Client: My target is the bacterial CRISPR endoribonuclease Csm3: MTTQRKIFGKIKISGKLTLVTGLHIGSSKDFAPIGAVDSVVVRDPLTNRPIIPGSSLKGKLRTLLVKAIDERETGDNSLVGIKEDLPEIKRLFGASEPEIISSRLQFYDLFVDKDSVEKLRDKTDLYLTEIKFENTINRTDSVANPRQLERVPAGANFAFQLIYNVEVQGEVEADFANLAIALKFFHLDYLGGSGTRGYGKVKVAGLKVELLDLQNLTKPTEIDVVKLQSILEESEKYALSL

My starting design is a 71-residue minibinder: MSEEEKKREKLIDKTFWLIMRAMVKYPKKMTPEDFEEFAKLYDQAGEAETLEEVREIYKKVKKLRNEVASR

Predicted starting complex, target first:
Amino acid sequence: MTTQRKIFGKIKISGKLTLVTGLHIGSSKDFAPIGAVDSVVVRDPLTNRPIIPGSSLKGKLRTLLVKAIDERETGDNSLVGIKEDLPEIKRLFGASEPEIISSRLQFYDLFVDKDSVEKLRDKTDLYLTEIKFENTINRTDSVANPRQLERVPAGANFAFQLIYNVEVQGEVEADFANLAIALKFFHLDYLGGSGTRGYGKVKVAGLKVELLDLQNLTKPTEIDVVKLQSILEESEKYALSL
Amino acid sequence: MSEEEKKREKLIDKTFWLIMRAMVKYPKKMTPEDFEEFAKLYDQAGEAETLEEVREIYKKVKKLRNEVASR
């Protein structure tokens, strides 16, 4: 039984994630405040800057890819977390069942970039965030509860970054094509829960692909960076029209 | 969550799914104008407040998907 993972190189994917609408992303449910403020923006404890957790990005992209490509998905019964993922999804995002598979994509917390800090610092209620009142009315329940939401304002930019681990050279282009599919739908969807729809719409643009050379002491791997760049750039077309 | 809210949420998710599948299945048949209309309908479904609103959006998505598929 051979279970060893070999990584022949790393590919850095970088770009800019722009908020089209305001974004609030809390930590897990255990850390979300209850009461007048229903969600809290996650912040870096050292800099107090808002962040998008890597786990939130990973979960959203995985869900979108499952819905887009898994032929067993019918729209009535979600496969997310219920059935074994397709091999293509497991290798990109990892798996814990039936066996542990390490993800080829490495996700990081994304931080508000320096330009956005300077642009927003004097224009928000709190450091880089604002408090908004939102009234949710459910006509069938006849309940109207005002909600206060802390959010990062629209127009803020986050530094986007992913690392892709090259494990099987012949699968790299397919893996990038699937990542591009997830990113295409990321531009259409919302980052955040259903109770915050209309918030957290994002655009990822300026994607750059860079091969990080881990093999200074080994034979070169032929990875067509230009092709990979082109594959990801197709996803940016769905973020078009301002 | 009420039964109507549950039905609304399920139909929103199905509407999103239908849009995503159309974009994956018919990329060569889809014009930029078709993509923009699907993106508009996606946003409208996510912002809809009533089940009836979502039903109307779902019908529009199905119609556009069928038109694109038939080209």

How does it sit?

Consultant: Every structure and binding outcome here is a computer prediction, not a measurement. From the binder's first helix, Met20, Met23 and Val24 rest against target Phe185, while Arg21 hydrogen-bonds to the target backbone around Lys67. From its second, Tyr42 lies on target Leu188 and Asp189.

Client: What is the expected affinity change for A39V+G46Y?

Consultant: A large predicted decrease. In the second helix, Ala39 only grazes target Leu188, and Gly46 target Tyr190 and Arg197. The mutant has no reliable pose, so contacts cannot say why.

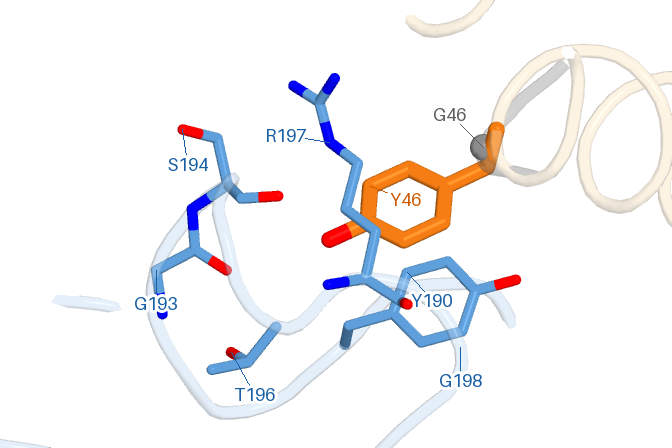
G46Y laid onto the earlier pose near target Tyr190 and Arg197, with the old residue gray, the new orange and the target blue. Each close-up shows one of several predicted models, with close polar atoms joined by dashes; the discussion ignores those that don't recur across predictions.

Client: Does E5D+D13M damage binding?

Consultant: It does, badly, in the prediction, and no convincing pose remains. Both sit in the first helix. Glu5 hardly reaches the target, but Asp13 forms a salt bridge with target Arg197 that uncharged methionine cannot, a possible cause.

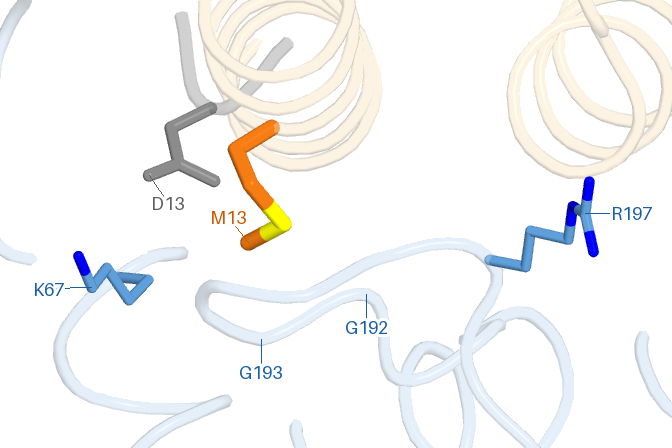
D13M beside target Lys67 and Arg197.

Client: Were the binder to carry I12L+A39L, how would it fare?

Consultant: Likely far worse than the incumbent. Leu12 gives up Ile12's contact with target Arg197, while Leu39 reaches target Leu191 and Leu240. The binder shifts, and its Glu9 and Asp13 lose their salt bridges to Arg197, perhaps outweighing the new packing.

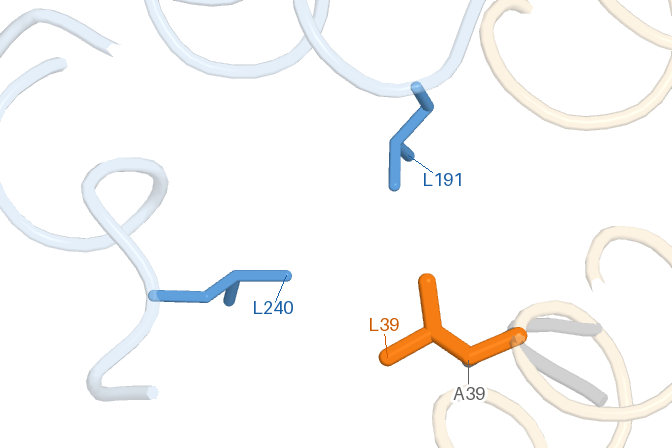
A39L near target Leu191 and Leu240, with the old binder laid onto the new pose.

Client: What change should I expect from E5L+R21Y?

Consultant: A steep drop in predicted affinity, with no dependable pose. Arg21 hydrogen-bonds to the backbone of target Lys67, Ala68, Asp70 and Glu73. Tyrosine probably cannot replace that network, though the Glu5 mutation may contribute.

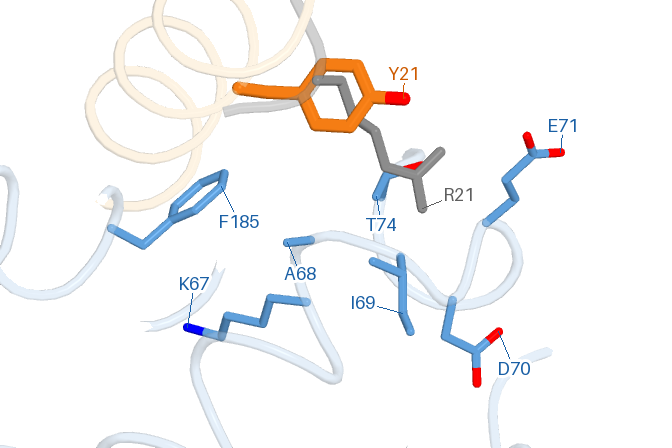
R21Y near target Lys67, Ala68 and Asp70.

Client: Does E5P+Y42F hurt binding?

Consultant: Yes, modelled binding suffers severely and the pose is uncertain. Phenylalanine lacks the hydroxyl that Tyr42 can offer target Asp189, and proline may disturb the first helix. Either could be responsible.

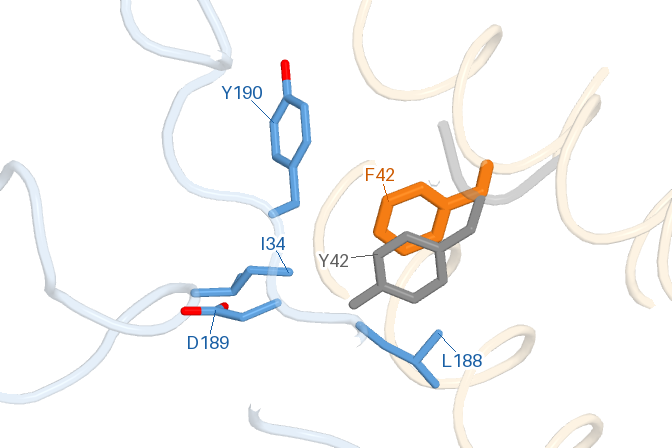
Y42F beside target Leu188 and Asp189.

Client: How would the binder fare with K14D+R21D?

Consultant: Likely far worse, without a trustworthy pose. Lys14 pairs with target Asp76, which aspartate should repel. At position 21, aspartate cannot donate arginine's hydrogen bonds to the target backbone.

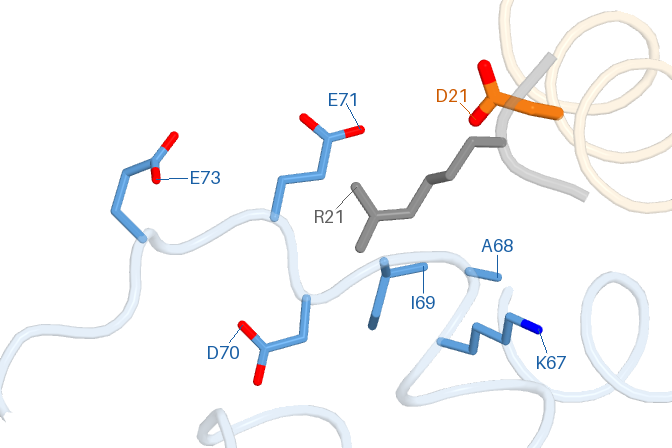
R21D near target Lys67, Asp70 and Glu73.

Client: What is the expected change for W17I+E47F?

Consultant: A large predicted increase, making this the incumbent. In the first helix, Trp17 lies along target Glu73, Thr74 and Gly75; the smaller Ile17 sits against target Lys67 and Glu73. In the second, Glu47 merely brushes target Tyr190, whereas Phe47 covers target Gly198, where the absent side chain leaves room for a ring. Binder Asp13 also switches from target Arg197 to Lys67. Either mutation could drive the gain.

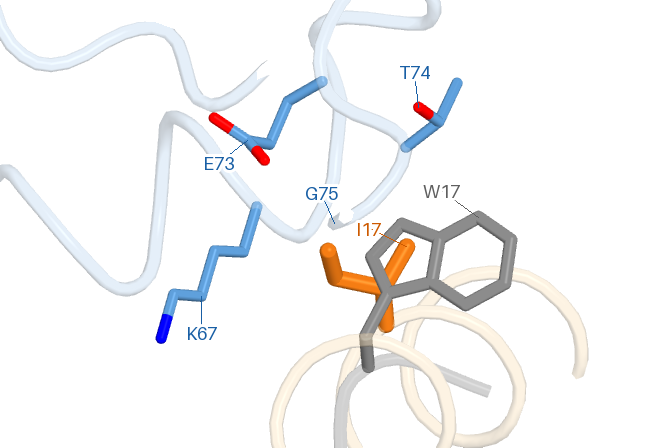
W17I among target Lys67, Glu73, Thr74 and Gly75.

Client: Does I17R+F47E damage binding?

Consultant: It does; predicted binding weakens. Arg17 keeps contact with target Lys67 and hydrogen-bonds to target Asn77's backbone, but Glu47 scarcely meets target Gly198. Losing the ring, or putting a positive charge beside lysine, may explain it.

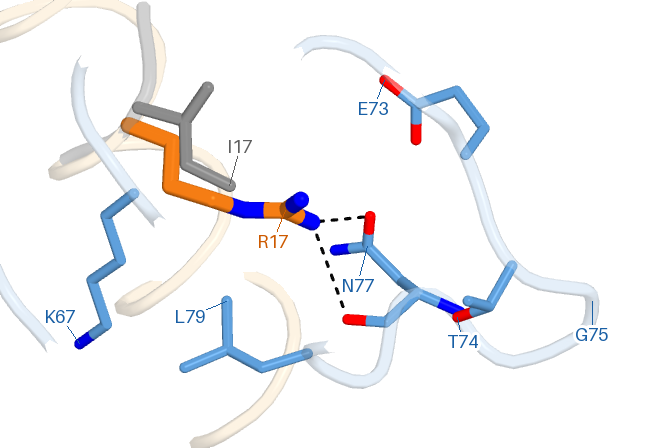
I17R near target Lys67, Glu73 and Asn77.

Client: And if the binder carried I17Q+E49S?

Consultant: Likely worse than the incumbent. Gln17 touches target Lys67 but no longer Glu73, the pose shifts, and binder Met23 leaves target Tyr238. Loop position 49 has no lasting target contact either way, so suspicion falls on the polar glutamine.

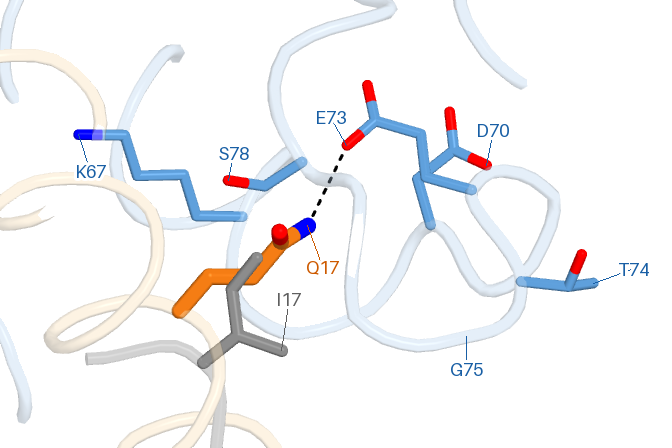
I17Q near target Lys67 and Glu73.

Client: What affinity change is expected for I17V+V24L?

Consultant: None to speak of in the prediction, so the incumbent stays. Val17 holds target Lys67 but loses Glu73. In the first helix, Leu24 adds target Ala68 and Ile181 to Val24's contact with Phe185. Both hydrophobic swaps may be tolerated, or their effects may cancel.

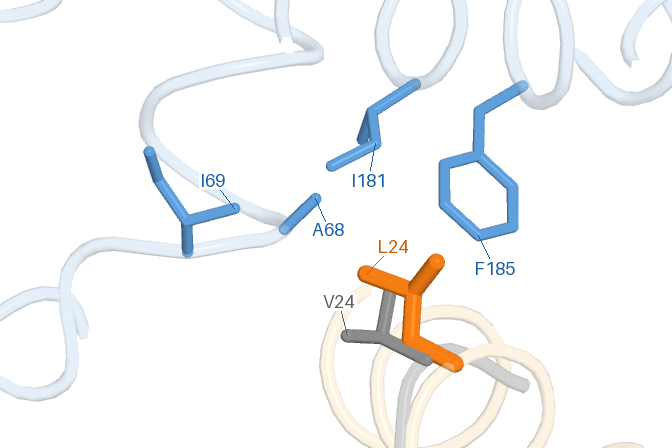
V24L beside target Ala68, Ile181 and Phe185.

Client: Is M23R+D43Y harmful to binding?

Consultant: Very, by the prediction, and no credible pose emerges. Met23 nestles against target Phe185, Leu188 and Tyr238, a greasy patch that probably rejects a charge. Tyr43, in the second helix, also forfeits Asp43's salt bridge with target Lys201.

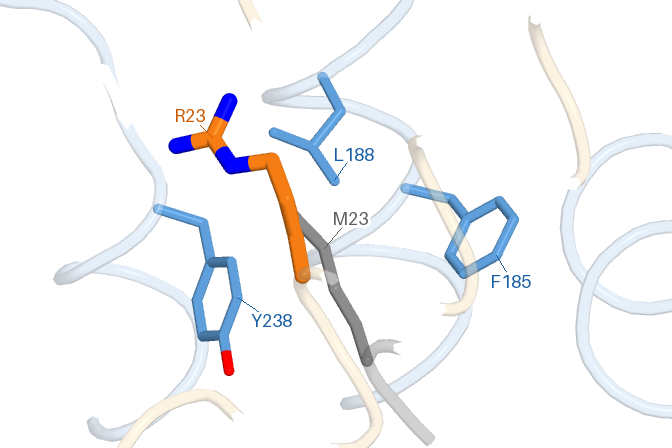
M23R facing target Phe185, Leu188 and Tyr238.

Client: How would K14Y+I17D compare with the incumbent?

Consultant: Likely far worse. Tyr14 still touches target Gly75 but loses the salt bridge to target Asp76. Asp17 pairs with target Lys67, while binder Asp13 returns from Lys67 to Arg197. The new pairing apparently cannot repay the lost bridges and isoleucine's packing.

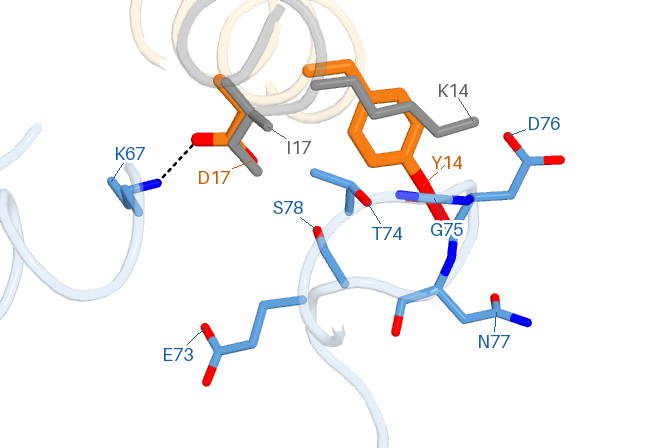
K14Y and I17D near target Lys67, Gly75 and Asp76.

Client: What is the expected change for A39V+G46Y on the present incumbent?

Consultant: A predicted increase, so this becomes the incumbent. Val39 settles on target Leu188, which alanine only skims. Gly46 has no stable contact, whereas Tyr46 lies against target Tyr190 and Arg197 and hydrogen-bonds to target Gly198's backbone. The backbones of binder Tyr46 and Phe47 also bond to Arg197. This same pair fares far worse in the starting design, so its benefit appears to depend on Ile17, Phe47 or both.

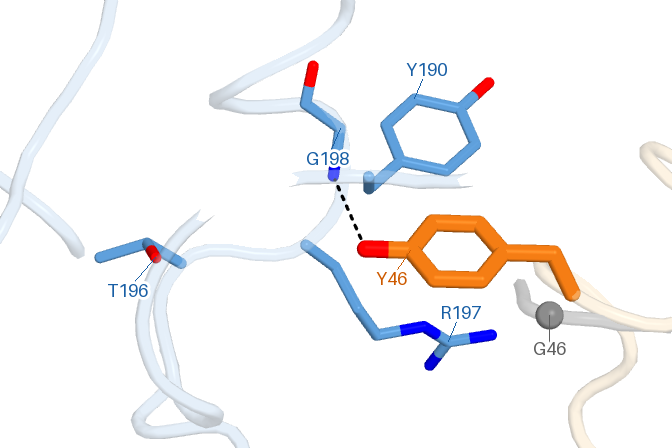
G46Y beside target Tyr190, Arg197 and Gly198.

Client: Does M20A+Y46N damage binding?

Consultant: It does; predicted binding falls sharply. Met20 spans target Leu64, Lys67, Ala68 and Phe185, while alanine reaches only the latter pair. Asn46 keeps target Tyr190 but loses Arg197 and Gly198. The pose shifts and binder Phe16 moves against Leu64, Lys67 and Phe185, seemingly without compensating.

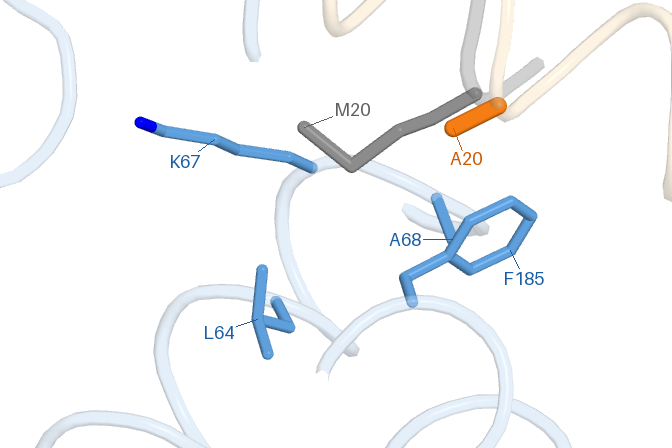
M20A among target Leu64, Lys67, Ala68 and Phe185.

Client: Were the binder to carry I17A+Y46I, how would it do?

Consultant: Likely far worse than the incumbent. Ala17 hardly reaches target Lys67. Ile46 retains target Tyr190 but, like asparagine, loses the hydrogen bonds to Arg197 and Gly198. Binder Tyr42 also leaves target Leu188. Hydrophobicity alone may not suffice at 46, though the shortened residue 17 could share the blame.

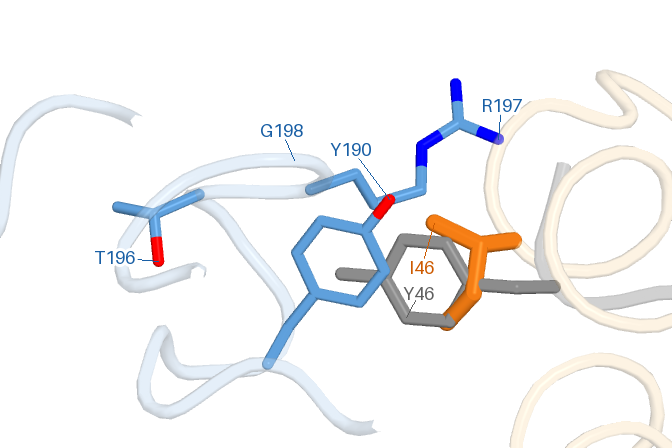
Y46I beside target Tyr190, Arg197 and Gly198.

Client: Which design is best overall?

Consultant: The one carrying W17I+A39V+G46Y+E47F, with a confidently modelled interface and far better predicted binding than the start: MSEEEKKREKLIDKTFILIMRAMVKYPKKMTPEDFEEFVKLYDQAYFAETLEEVREIYKKVKKLRNEVASR

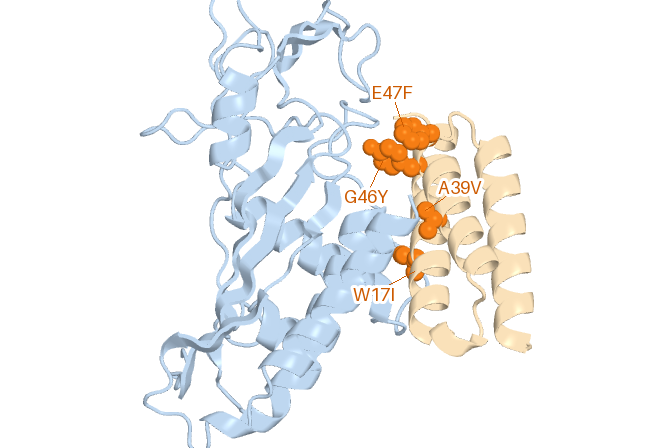
The whole final complex, with the target pale blue, the binder pale orange and side chains that differ from the start as orange spheres.

Client: What does this target want from a binder?

Consultant: The predictions favor a hydrophobic core of binder Met20, Met23, Val24, Phe35 and Val39 over the target surface around Phe185, Leu188 and Tyr238. Position 17 suits a branched hydrophobic side chain against target Lys67. With Ile17 and Phe47 present, Tyr46 joins Phe47 on the target loops bearing Tyr190, Arg197 and Gly198.

Around that core, they favor Arg21 for the target backbone, Tyr42 for target Asp189, Asp13 for target Lys67 and Asp43 for target Lys201, and probably Lys14 near target Asp76. They disfavor charge at 23, alanine at 20, polar or tiny residues at 17, and asparagine or isoleucine at 46. Every mutant pairs two mutations, so these single-position preferences remain inferences.